Target, an EF-hand domain-containing protein from Pentapetalae: MVHVDDFAGALVARFVTVWFPKLEVKVKVPVTEEQLLKIFQDCDKNKDGRLDKVELKEAFRVLGSRVPNIRACRAIHHCDNNLDGVISDQEMSHLISYALRHGYKVAY

Starting design, an 85-residue minibinder: DNAVDSIEDFVEYVVDNVDKEDIDFRAVTQEIALMLLKITQYPKLVTKILYYLDKIMKYALNDKKLFKKLMKKILKAIKEFKANQ

The site was largely helical. One side was hydrophobic, lined by target V12, F15, W19 and F20; the other was rich in arginine, with target R66, R71, R74 and R101. All structures and binding effects described here were computed, and none was measured. Each variant was built on the parent sequence, the best design up to that point, and compared with it.

## Variant 1

D1->S + F10->L changed the binder's first residue, which had no lasting target contact, and a helix 1 ring lying against target V67 and I70. The variant was predicted to outperform the parent sequence and replaced it.

L10 kept only I70, and S1 stayed free of the target. These contacts did not explain the gain.

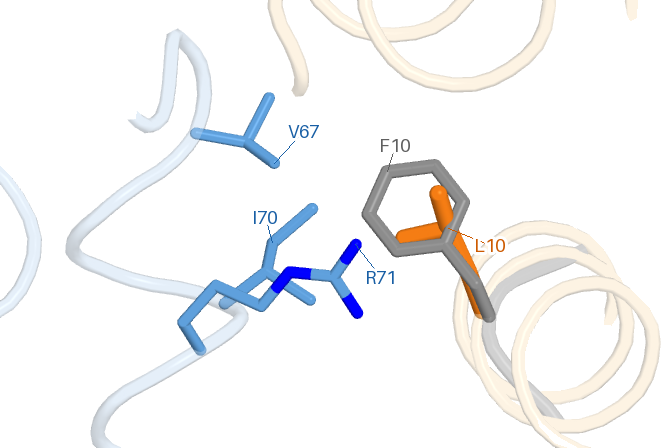
F10->L beside target V67, I70 and R71, with the old side chain gray, the new one orange and the target blue. The close-ups each come from a single predicted structure, whose polar contacts are dashed; the description keeps to bonds found in a majority of the models.

## Variant 2

Q30->Y + L34->R altered helix 2, where Q30 had met target F20 and hydrogen-bonded to R66, and L34 had touched target L23. The binder was now predicted to bind far more readily, and this became the parent sequence.

Y30 lay against F20 and R66, both suitable partners for an aromatic ring. R34 hydrogen-bonded to the target's H102 backbone and rested on G103 and Y104. That added reach may have outweighed repulsion from nearby target R71, although neither edit was tested alone.

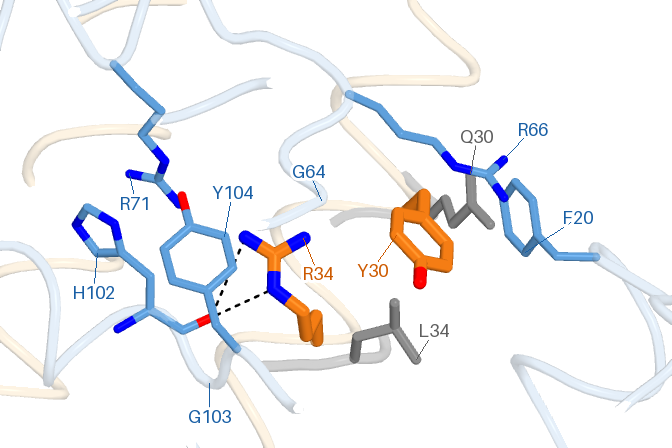
Q30->Y + L34->R with target F20, R66, R71 and H102 to Y104.

## Variant 3

E31->K + L50->K put lysines in helices 2 and 3. E31 had formed a salt bridge with target R71 and hydrogen bonds to S65 and the R66 backbone; L50 had nestled against target L11, V12 and F15. The modelled binder appeared to bind much less tightly.

It could not be placed reliably on the target. Plausibly, one lysine faced a like charge while the other brought charge into a hydrophobic patch.

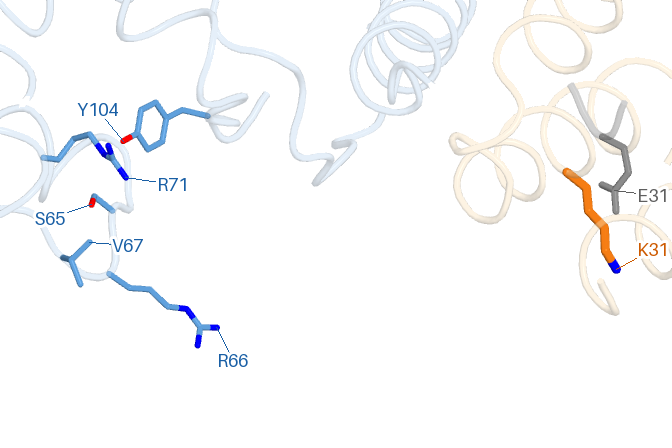
E31->K with target S65, R66, V67, R71 and Y104.

## Variant 4

N2->P + Y13->F changed helix 1, where N2 had touched target R101 and Y13 had rested on target I70 and R74. In the prediction, the binder held the target far less firmly.

P2 lost R101, while F13 kept its partners and added target C73. Binder E31 also lost its hydrogen bond to target S65. Either proline's effect on the helix start or the missing tyrosine hydroxyl could have mattered.

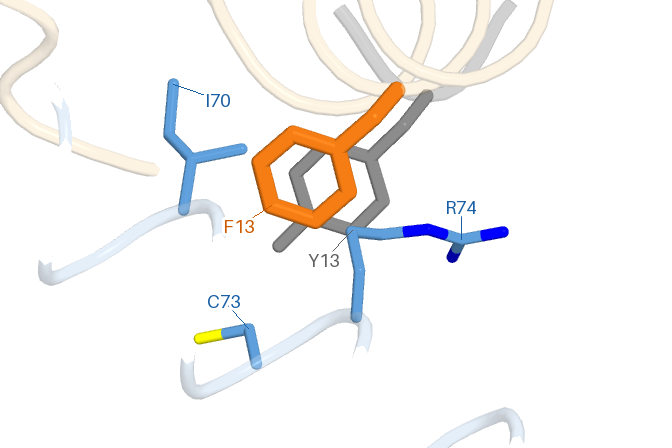
Y13->F with target I70, C73 and R74.

## Variant 5

A3->S + L36->F replaced a helix 1 alanine that grazed target R101 and a helix 2 leucine seated on target V12. Predicted binding was greatly impaired relative to the parent sequence.

S3 made no lasting contact, F36 only brushed V12, and binder N2 and S6 came off R101. The bulkier ring or serine's weaker helix preference may have disturbed the fit.

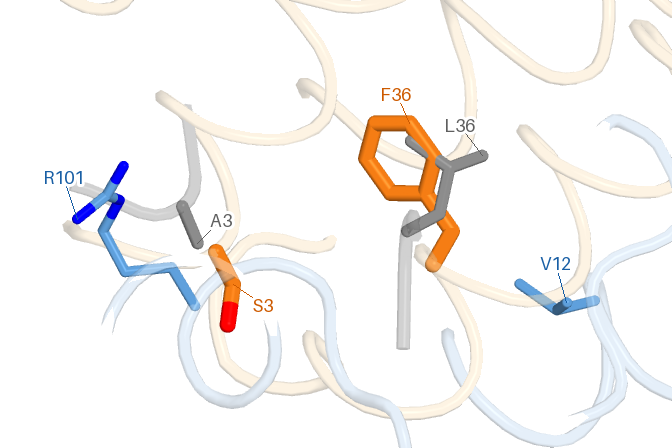
A3->S + L36->F with target V12 and R101.

## Variant 6

V14->M + L36->E changed a helix 1 valine at the edge of target I70 and the leucine on target V12. The computed hold was essentially unchanged, and the parent sequence stayed.

M14 remained marginal, and E36 only skimmed V12. Weakening that contact therefore seemed tolerable, and was unlikely by itself to explain variant 5.

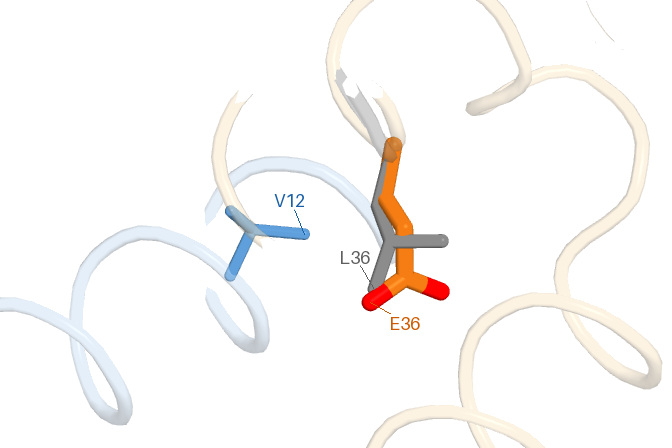
L36->E with target V12.

## Variant 7

S6->E + L37->F edited a helix 1 serine touching target R101 and a helix 2 leucine against target V12. The variant was predicted to underperform the parent sequence.

E6 formed a salt bridge with R101 and touched target H102, while F37 added target A13. However, binder N2 lost R101 and binder E31 lost target S65, so the new contacts may have come at the expense of existing ones.

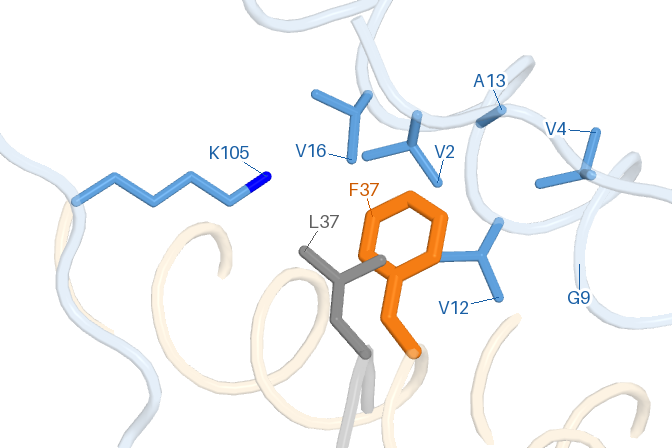
L37->F with target residues including G9, V12, A13 and V16.

## Variant 8

R26->F + R34->K removed two helix 2 arginines. R26 had touched target F20 and hydrogen-bonded to the W19 backbone, while R34 had engaged target H102 to Y104. The binder was now expected to bind much less readily.

F26 kept F20 without the hydrogen bond, and K34 found no stable partner. Positive charge alone apparently did not reproduce the contacts of arginine's longer, flat-ended side chain, though either edit could have caused the drop.

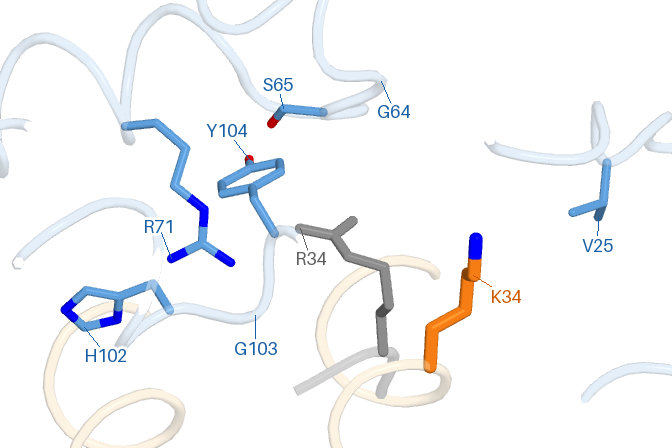
R34->K with target residues including R71, H102, G103 and Y104.

## Variant 9

S6->E + R34->T changed the serine beside target R101 and the arginine bonded to the target's H102 backbone. In the model, the binder appeared to bind far less tightly.

E6 again paired with R101, and binder N2 and E31 lost the same contacts as in variant 7. T34 did not engage the target. The steeper decline here suggested a cost to shortening position 34, although variant 7 also differed at position 37.

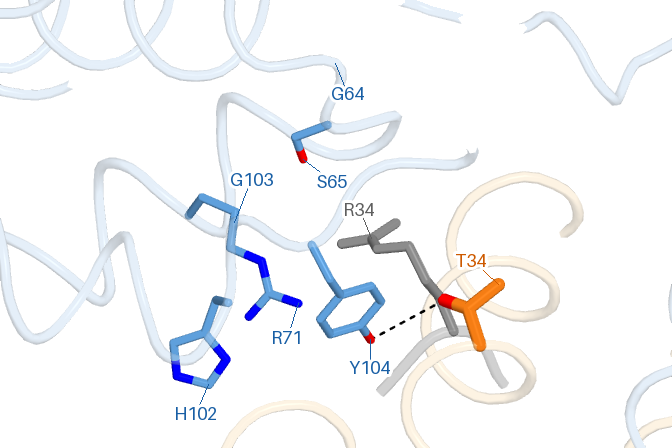
R34->T with target residues including R71, H102, G103 and Y104.

## Variant 10

N2->G + E21->A replaced the asparagine on target R101 and a loop glutamate that brushed target N69. The binder held the target much less firmly in the prediction.

G2 scarcely reached R101, and A21 had no lasting contact. Binder S6 also left R101, and binder E31 left target S65. Glycine may have loosened the start of helix 1, or the lost negative charge may have mattered near this basic surface.

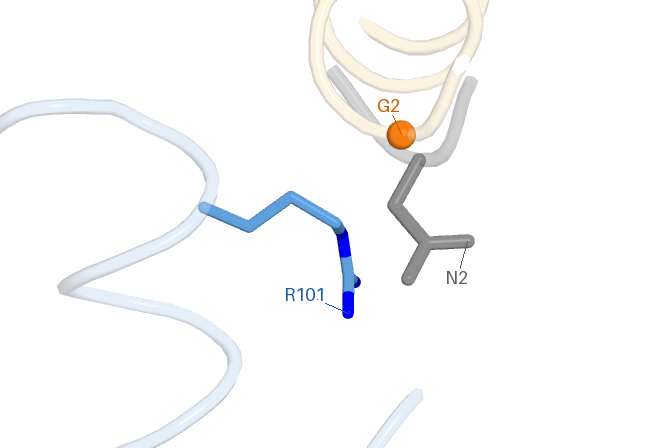
N2->G with target R101.

## Variant 11

D9->M + T40->S changed a helix 1 aspartate, salt-bridged to target R74 and hydrogen-bonded to H78, and a loop threonine against target D5 and A8. Computed binding was severely impaired.

M9 had no stable partner, S40 only grazed target A8 and G9, and the binder shifted on the target. Methionine cannot replace a carboxylate's polar bonds, so helix 1 may have lost an anchor.

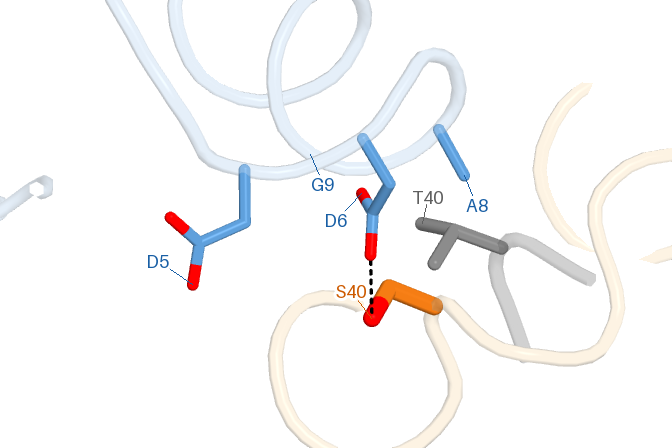
T40->S with target D5, D6, A8 and G9.

## Variant 12

N2->E + Q41->H edited the asparagine touching target R101 and a loop glutamine whose backbone hydrogen-bonded to target D5. The predicted hold stayed about the same, and the parent sequence was retained.

E2 kept R101 and added a salt bridge to it, while H41 made only slight contact with D5. The gain and loss may have cancelled, or both may have been minor.

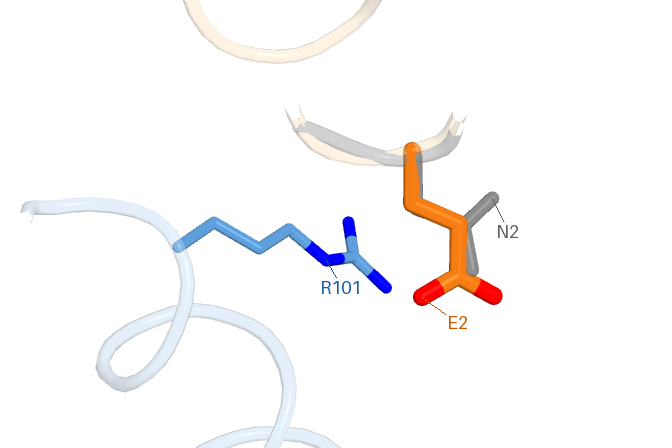
N2->E with target R101.

## Variant 13

M35->E + L53->Q made two hydrophobic residues polar. M35 in helix 2 had lain against target R71 and H102, and L53 in helix 3 against target F15. The variant was predicted to fall far short of the parent sequence.

Despite its complementary charge, E35 hardly met R71, and binder E31 lost some contact with that arginine. Q53 still touched F15. Both sites probably suited nonpolar side chains better, but their contributions could not be separated.

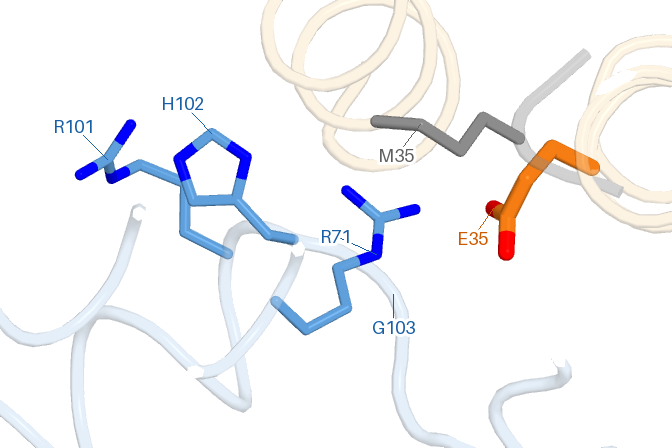
M35->E with target R71, R101, H102 and G103.

## Variant 14

Y13->M + R34->S replaced the ring on target I70 and R74 and the arginine reaching target H102 to Y104. The binder was now predicted to bind far less readily.

M13 only skimmed target I70 and R71, S34 lost contact, and the binder moved, breaking its D9 hydrogen bond to target H78. Removing large side chains from two helices likely left it poorly supported.

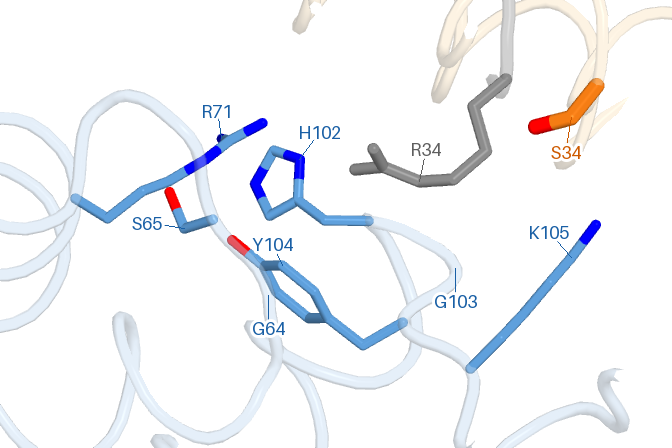
R34->S with target residues including R71 and H102 to K105.

## Variant 15

D9->F + T40->R changed the aspartate paired with target R74 and H78 and the threonine against target D5 and A8. The modelled binder appeared to bind much less tightly.

F9 made no lasting contact, and R40 merely brushed target A8 and G9. As in variant 11, losing the carboxylate was a plausible cause, but position 40 changed both times too.

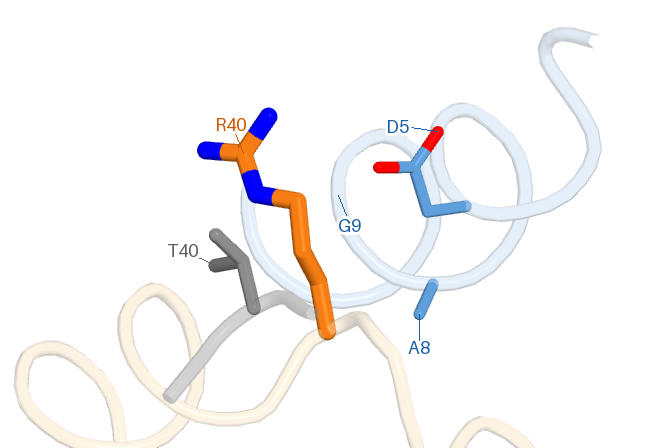
T40->R with target D5, A8 and G9.

## Variant 16

R26->Y + E31->K replaced the arginine bonded to the target's W19 backbone and the glutamate engaging target S65, R66 and R71. The binder was predicted to hold the target far less firmly.

Y26 kept target F20 but lacked the hydrogen bond, and K31 disengaged. The binder shifted, and its D9 lost the salt bridge to target R74. Charge reversal beside R71 was a likely contributor, as in variant 3.

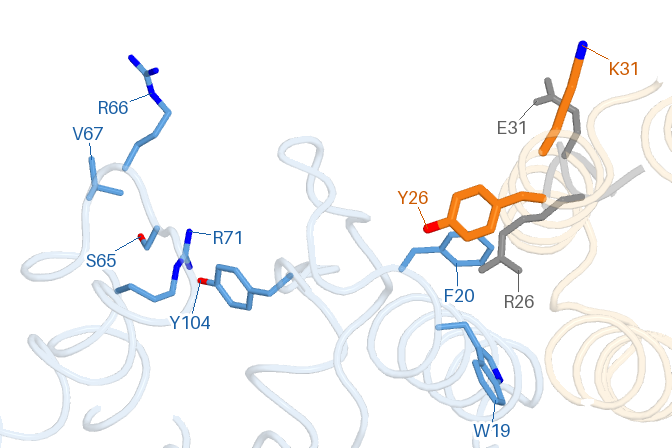
R26->Y + E31->K with target W19, F20, S65 to V67, R71 and Y104.

## The best design

Variant 2 was the best overall, carrying D1->S + F10->L + Q30->Y + L34->R. It was predicted to bind far better than the starting design, with a confidently modelled interface.

Final sequence: SNAVDSIEDLVEYVVDNVDKEDIDFRAVTYEIARMLLKITQYPKLVTKILYYLDKIMKYALNDKKLFKKLMKKILKAIKEFKANQ

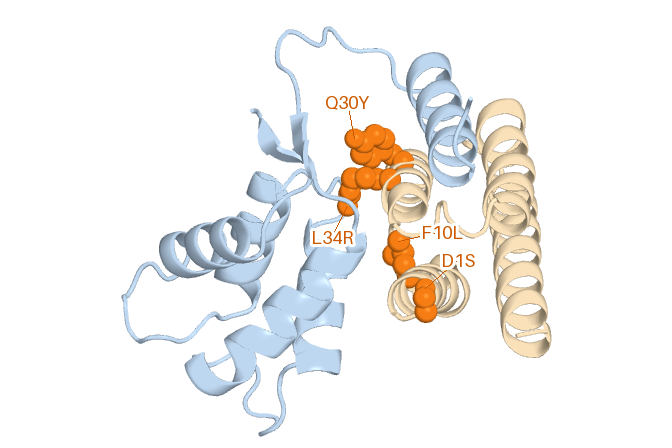
The final complex, with the target pale blue, the binder pale orange and the side chains that differ from the start as orange spheres.

## What the target wanted

Because edits came in pairs, preferences at single positions remained inferences. On the basic side, the predictions favored acidic binder residues D9, facing target R74 and H78, and E31, facing target S65 and R71. They also favored tyrosines at binder positions 13 and 30, methionine at 35, and arginines at 26 and 34, where they could bond to the target backbone. Binder position 2 accepted asparagine or glutamate against target R101.

On the hydrophobic side, the favored design covered target L11, V12, F15, W19 and F20 with nonpolar side chains, including binder L37, L50, L53 and M57, and kept T40 against target D5 and A8. Position 36 tolerated glutamate.

The predictions disfavored variants with lysine at 31 or 50, a shorter side chain at 34, hydrophobic replacements at 9, polar ones at 35 and 53, aromatic ones at 26, 36 or 37, or proline or glycine at 2. An extra salt bridge to target R101 was not enough to improve predicted binding.